Researcher: The target is a YigZ family protein from Mycoplasmatota: MKLLEIKKSKFYPFLFNVSSKEEVKQIILKIKQEHKKAKHVVYAFIIEQNNTILSGFSDDNEPKGVAGRPLYNLLENKKIINKLIVIVRYFGGIELGKSNLLRAYLQAGKLLF

The starting nanobody, numbered sequentially, is: QLQLVESGGGLVQAGGSLRLSCTASGRTYVMGWFRQGPGKEREFVARIYINFDKIYYADSVKGRFTISRDNAKNTLYLQMNSLKSEDTAVYYCAASPNREYTTNYDFYSWGKGTRVTVSS

Structure prediction before any mutation:
């Protein structure tokens, strides 16, 4: 299981094969149920559905732009489709600034490739 | 607002070929071709998602039509081969600069269309 730890915060990255927005929704719900003590469950996805590219991302109450967008950009730049990145963060008691949070989420996402 | 200018329509005999062009005035995330034949609803023909180089075709044109793009000129092409009388239509270029409205064509920019007539 892959893990990034920074200032006692733990970032657990996951990669899923997905083919529909409903499948994305169900995976996120399941992860949130399995990780109830997690501070944040952020995600980004790009899927092919009905001859259309659909995508989305979420910061899940992190500061706007520090998690979802960087993870989406990681997928888009690598031209990866039919994948969902999820990163589960457990807060370690020491706050990270916005720029350090962005670097942490991006570094955690890169562990999957 | 994104502006789209089509060209290349005309009269062609069945079995012939024609190449359509569409130049966009700005950045695009998705560009495509649609067509509307006499008395018919507008239908999807071909689409490209620029950043993914991912291309989709309607089943009725697969193997006969090829979409391509010149990024430097911001121009989308549709090469139409083995044309049939049922390909007769006004062909419209459509595009969106944004990911958010890819399934809602009311938010796309549309060209004025170029007429293709395939004679027997």
């Amino acid at each position: 299981m892959k893990l990034l730890e920074i200032k006692k915060s733990k970032f657990y990255p996951f990669l899923f094969n997905v083919s529909s927005k409903e499948e994305v929704k169900q995976i996120i719900l399941k992860i949130k149920q399995e990780h109830k003590k997690a501070k944040h469950v952020v995600y980004a996805f790009i899927i092919e559905q009905n001859n259309t590219i659909l995508s989305g991302f979420s910061d899940d109450n992190e500061p706007k732009g520090v998690a979802g967008r960087p993870l989406y950009n990681l997928l888009e730049n690598k031209k990866i489709i039919n994948k969902l990145i999820v990163i589960v963060r457990y807060f370690g008691g020491i706050e990270l600034g916005k720029s350090n949070l962005l670097r942490a989420y991006l570094q955690a996402g890169k562990l999957l490739f | 607002q994104l502006q789209l200018v089509e060209s290349g329509g005309g009269l062609v005999q069945a079995g012939g070929s024609l190449r359509l062009s569409c130049t966009a005035s700005g950045r695009t995330y998705v560009m495509g071709w649609f067509r509307q034949g006499p008395g018919k609803e507008r239908e999807f023909v071909a689409r490209i998602y620029i950043n993914f180089d991912k291309i989709y075709y309607a089943d009725s044109v697969k193997g006969r039509f090829t979409i391509s793009r010149d990024n430097a000129k911001n121009t989308l092409y549709l090469q139409m081969n083995s044309l049939k009388s049922e390909d007769t239509a006004v062909y419209y270029c459509a595009a969106s600069p944004n990911r958010e409205y890819t399934t809602n064509y009311d938010f796309y920019s549309w060209g004025k269309g170029t007429r293709v007539t395939v004679s027997s």

Modeller: All structures and binding effects here are predicted, not measured.

Researcher: Binder Tyr49 lies against target Thr52 and Ile53 and hydrogen-bonds to the Ile53 backbone. What does Y49H do?

Modeller: The modelled interaction gets weaker. Histidine still touches target Ile53 but loses Thr52 and the hydrogen bond, probably because it lacks tyrosine's reach.

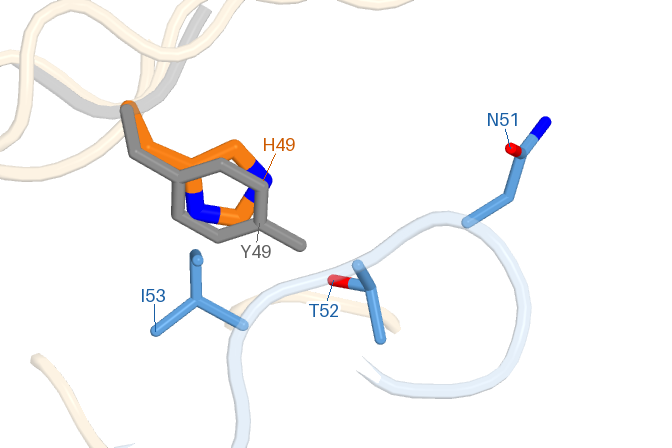
Y49H beside target Thr52 and Ile53, with the old side chain gray, the new one orange and target residues blue. Here and below, any dashes link polar atoms that lie close in one sampled model; only those that persist from model to model count as bonds in the text.

Researcher: Binder Phe52 nestles among target Ile46, Ile53, Glu76, Lys79 and Ile81. What about F52T?

Modeller: It is predicted to be very harmful. No reliable binding arrangement emerges; threonine may be too small and polar for this isoleucine-rich patch.

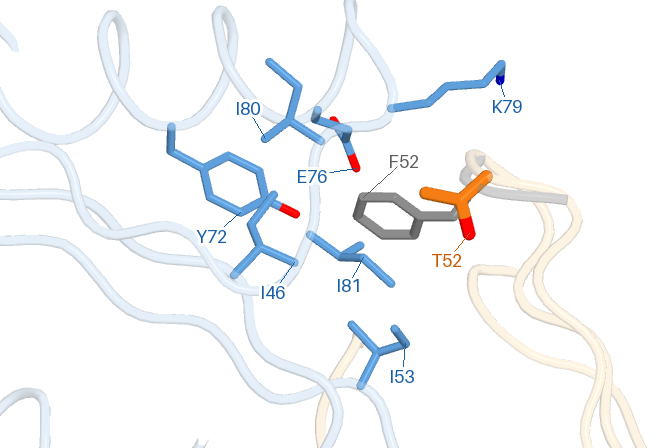
F52T laid onto the earlier pose, near target Ile46, Ile53 and Ile81.

Researcher: And F52L, at the same patch?

Modeller: This mutant outperforms the start in silico and becomes the incumbent, the design that subsequent substitutions build on. Leucine keeps target Ile46, Ile53 and Glu76, while binder Tyr29 and Thr102 gain hydrogen bonds. A smaller hydrophobic side chain may fit more comfortably.

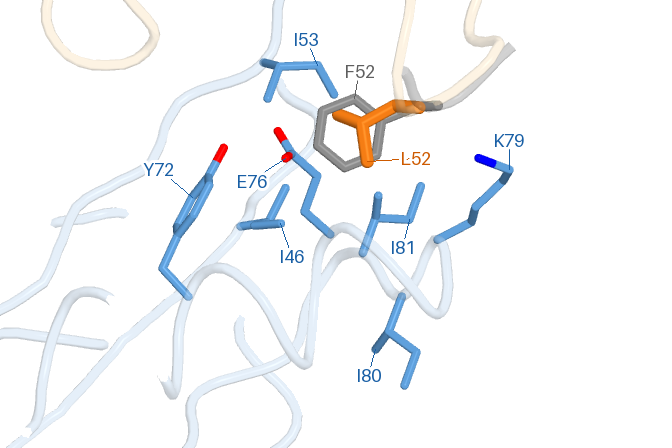
F52L among target Ile46, Ile53 and Glu76.

Researcher: Binder Asn51 touches target Glu76, and its backbone hydrogen-bonds to target Lys79. How does N51D fare?

Modeller: It is predicted to diminish binding. Both contacts persist, but aspartate puts a negative charge beside target Glu76, suggesting repulsion.

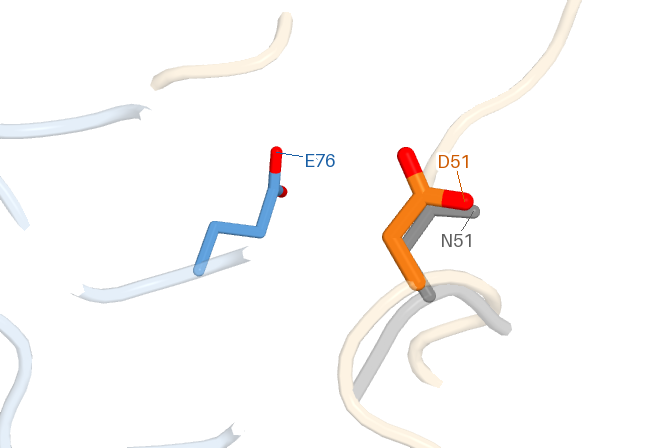
N51D beside target Glu76.

Researcher: Binder Arg47 hydrogen-bonds to the backbone of target Asn51. What happens with R47Y?

Modeller: It is predicted to be harmless but no improvement, so arginine stays. Tyrosine bonds to the same backbone, which may explain the tie despite shifting contacts elsewhere.

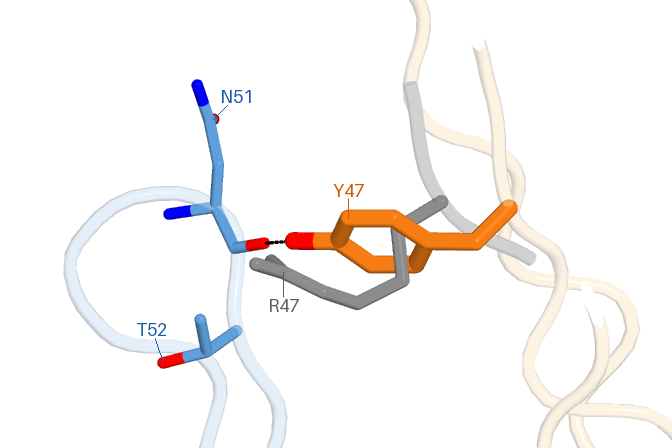
R47Y near target Asn51 and Thr52.

Researcher: Binder Phe107 has no lasting contact with the target. What does F107D do?

Modeller: It is predicted to boost binding and joins F52L in the incumbent. Aspartate makes no lasting contact either, but binder Glu100 now meets target Gly56, and binder Tyr101 meets target Ile53. The effect may be indirect, through how their loop sits.

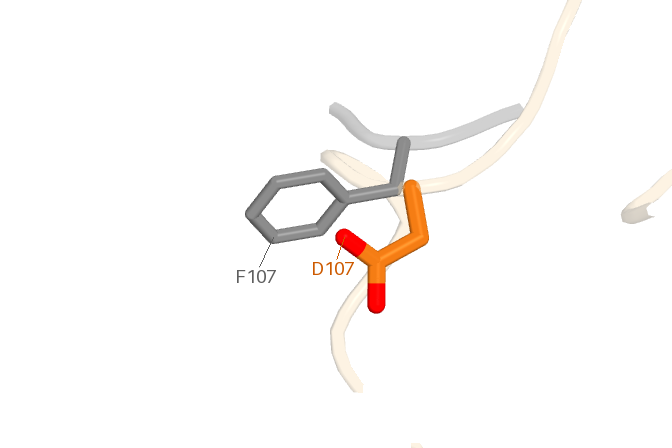
F107D, with no target residue close enough to draw.

Researcher: Binder Arg99 forms a salt bridge with target Glu76, touches the like-charged target Arg69, and bonds through its backbone to target Tyr72. What about R99H?

Modeller: That mutant underperforms the incumbent in silico. Histidine rests against target Phe57 and Tyr72, and its backbone bonds to target Ser55. Losing the salt bridge probably outweighs any relief from repulsion.

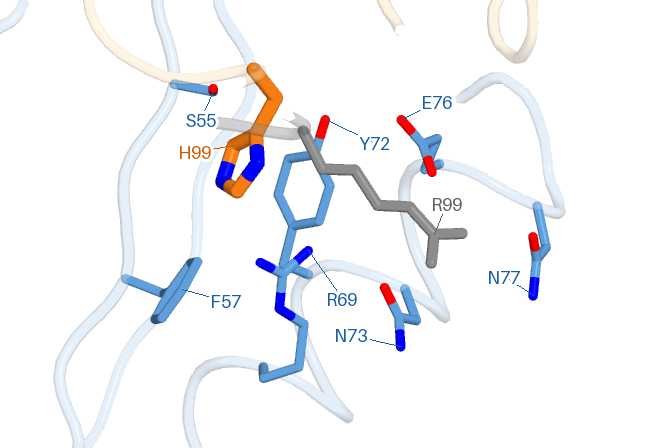
R99H near target Phe57, Arg69, Tyr72 and Glu76.

Researcher: Binder Asn51 still contacts target Glu76 and Lys79. How does N51D fare with F107D present?

Modeller: The modelled interaction gets much weaker. Aspartate again sits beside target Glu76, so repulsion remains plausible, though the contacts don't explain the larger penalty.

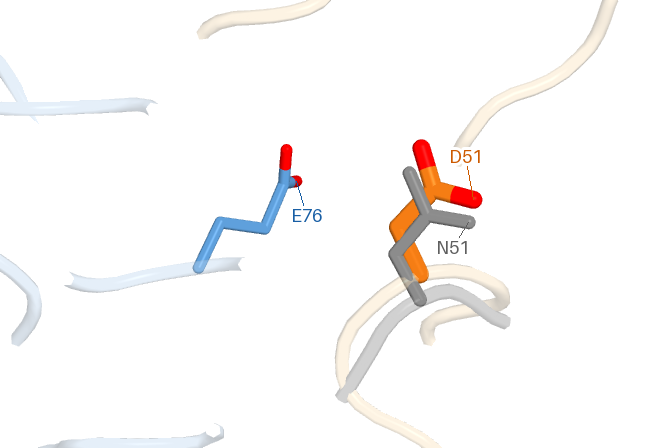
N51D next to target Glu76.

Researcher: Back at binder Tyr49, against target Thr52 and Ile53, what does Y49M do?

Modeller: This mutant is far less likely to bind, by the model. Methionine retains only target Ile53. It has no hydroxyl to offer the backbone, so hydrophobic contact alone seems insufficient.

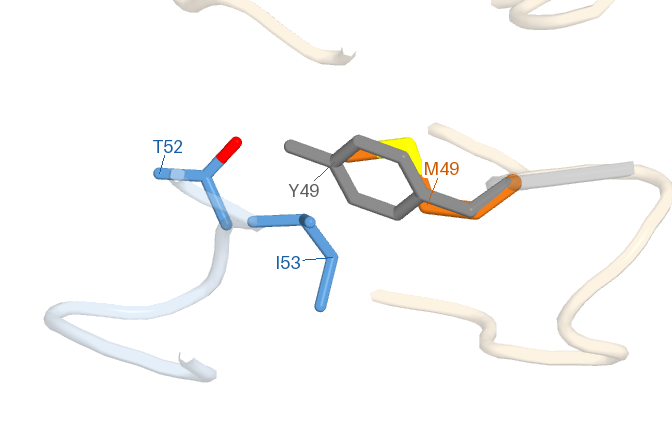
Y49M beside target Thr52 and Ile53.

Researcher: And N51L, where the binder's asparagine meets target Glu76 and Lys79?

Modeller: It is predicted to be harmful. Leucine keeps both contacts, but binder Glu100 and Tyr101 lose some packing. Since leucine is uncharged, repulsion cannot be the whole story here; a neutral, polar amide may suit the neighbouring acid better.

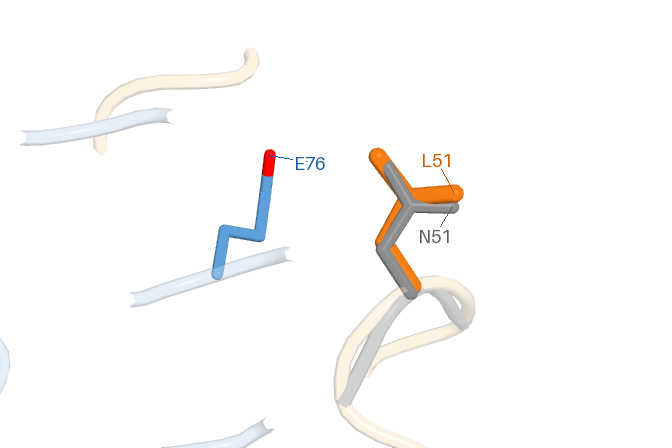
N51L beside target Glu76.

Researcher: Binder Glu100 lies against target Gly56 and Phe57. What comes of E100R?

Modeller: Predicted binding is essentially unchanged, and glutamate stays. Arginine still touches target Gly56, and tolerance of the reversal suggests that charge matters little here.

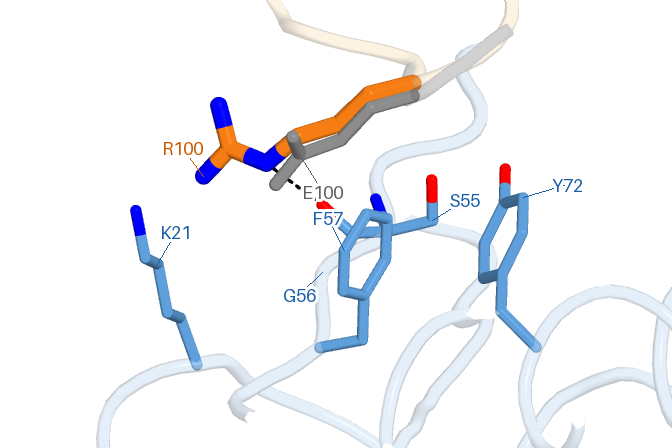
E100R near target Gly56 and Phe57.

Researcher: Binder Tyr105 makes no consistent target contact. What about Y105T?

Modeller: The modelled interaction gets stronger, so the incumbent takes on Y105T. Threonine has no consistent contact either, but binder Arg47 gains a hydrogen bond to target Asn51, and binder Thr103 reaches target Thr52. The smaller residue may let its surroundings settle closer.

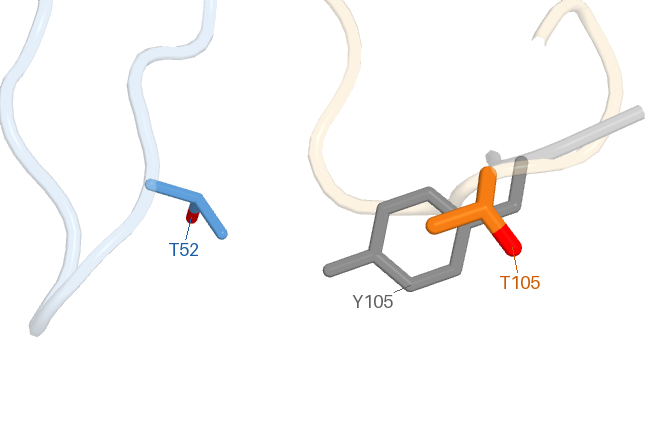
Y105T near target Thr52.

Researcher: Binder Tyr101 touches target Ile53 and Ser55, pairs backbones with that serine, and hydrogen-bonds to target Glu76. What does Y101K do?

Modeller: It is predicted to diminish binding. Lysine holds none of those contacts, although binder Arg99 and Thr102 pick up bonds to the same strand. The aromatic ring probably helps seat this loop.

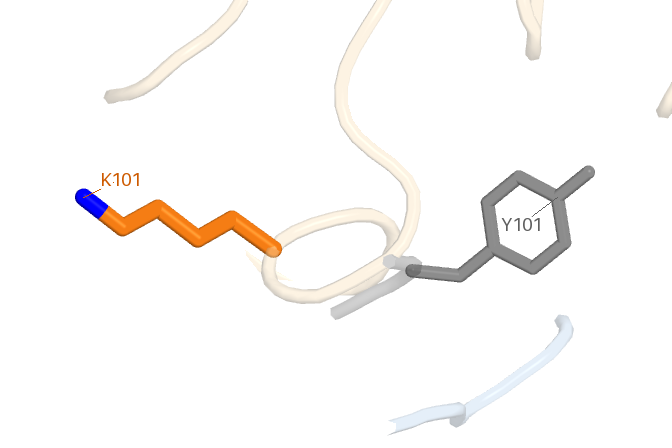
Y101K, with the old binder laid onto the new pose and no target residue close enough to draw.

Researcher: Binder Tyr56 contacts target Glu48, Asn51 and Ile53, with a hydrogen bond to Glu48. How about Y56W?

Modeller: It underperforms by a wide margin in silico. Tryptophan keeps those neighbours and adds target Thr52, but the hydrogen bond disappears, as does binder Tyr101's backbone pairing. Both the missing hydroxyl and the extra bulk may contribute.

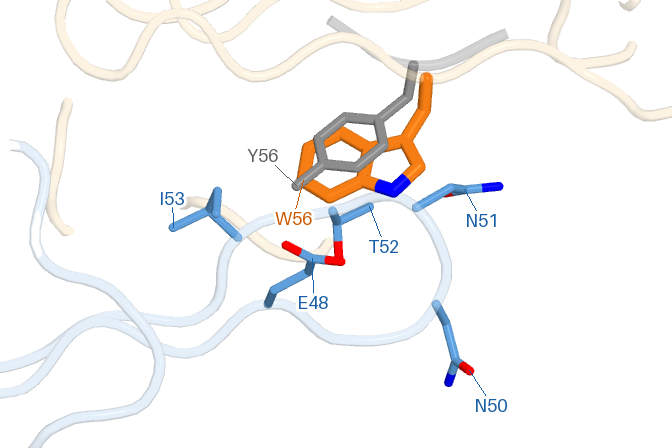
Y56W among target Glu48, Asn51, Thr52 and Ile53.

Researcher: Binder Leu52 sits against target Ile46, Ile53 and Glu76. What happens with L52Q?

Modeller: By the model, binding becomes much less likely. The nanobody cannot be placed with confidence. Glutamine is close to leucine in size, so its polarity is the likely problem, consistent with F52T.

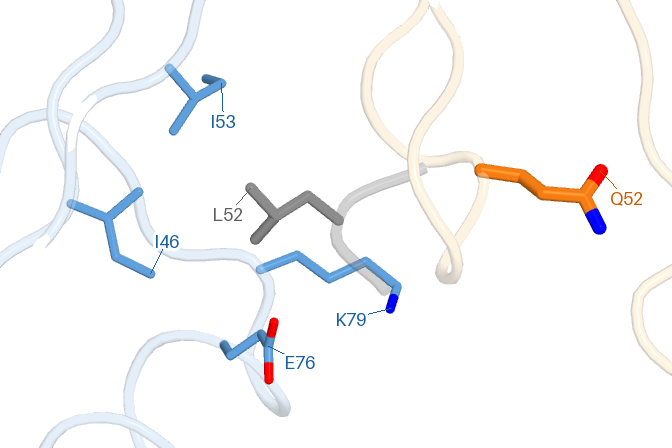
L52Q laid onto the earlier pose, near target Ile46, Ile53 and Glu76.

Researcher: What about Y49I, replacing the binder tyrosine that meets target Thr52 and bonds to the Ile53 backbone?

Modeller: It is predicted to be very harmful. Isoleucine touches only target Ile53. Like histidine and methionine, it loses the hydrogen bond and the Thr52 contact, suggesting that tyrosine's value lies in that combination.

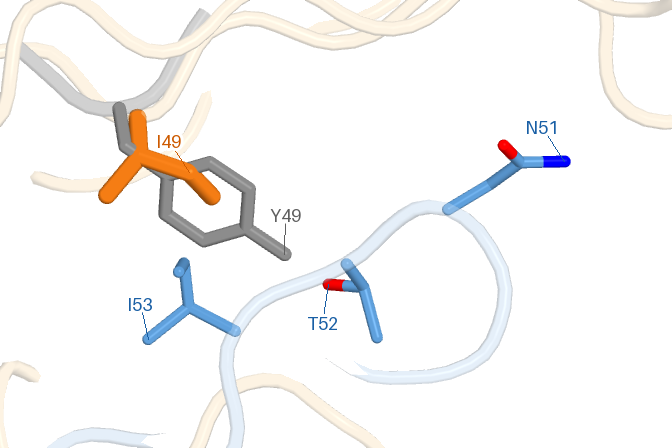
Y49I beside target Thr52 and Ile53.

Researcher: And E100F, where the binder's glutamate touches target Gly56 and Phe57?

Modeller: The modelled interaction holds about level, so the incumbent stays. Phenylalanine meets target Phe57 and Tyr72, apparently trading one contact for another at a tolerant position.

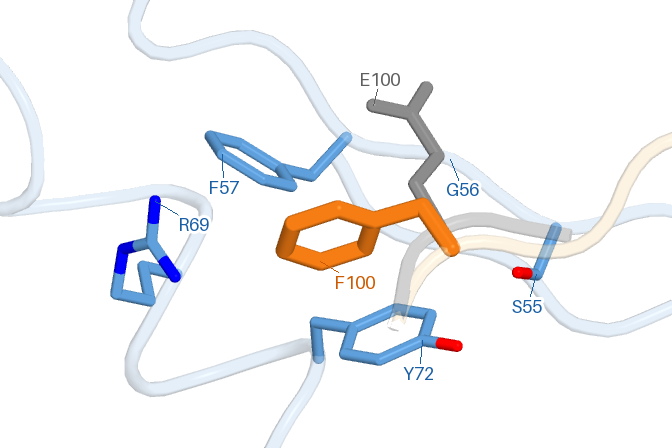
E100F near target Gly56, Phe57 and Tyr72.

Researcher: Which design ranks highest overall?

Modeller: The one carrying F52L, Y105T and F107D, which far outperforms the start in silico and has a confidently predicted interface: QLQLVESGGGLVQAGGSLRLSCTASGRTYVMGWFRQGPGKEREFVARIYINLDKIYYADSVKGRFTISRDNAKNTLYLQMNSLKSEDTAVYYCAASPNREYTTNTDDYSWGKGTRVTVSS

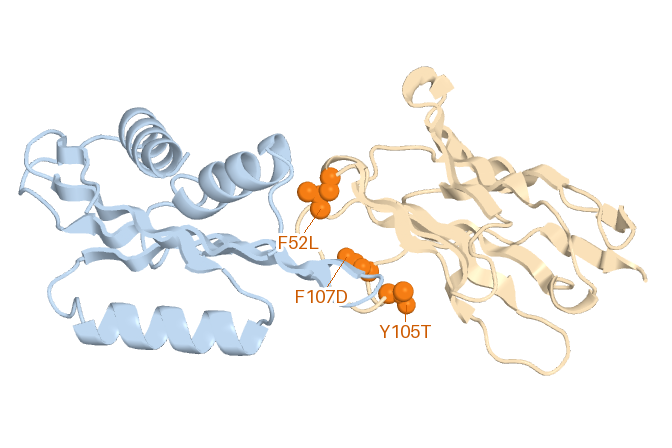
The final complex, target pale blue and binder pale orange, with side chains that differ from the start as orange spheres.

Researcher: What does this target want from a binder?

Modeller: The predictions favor tyrosines at binder positions 49, 56 and 101. All three gather around target Ile53 while hydrogen-bonding, respectively, to its backbone, to target Glu48, and to target Ser55 and Glu76. Binder position 52 needs a hydrophobic side chain, with leucine the best tried. Near target Glu76, the favored binder residues are neutral, polar Asn51 and salt-bridging Arg99.

Binder positions 47 and 100 tolerate the substitutions tried, while Thr105 and Asp107 are preferred over the original aromatics, apparently indirectly. The predictions argue against a polar residue at binder position 52, an acid or leucine at 51, and replacing the three tyrosines with side chains that give up their hydrogen bonds.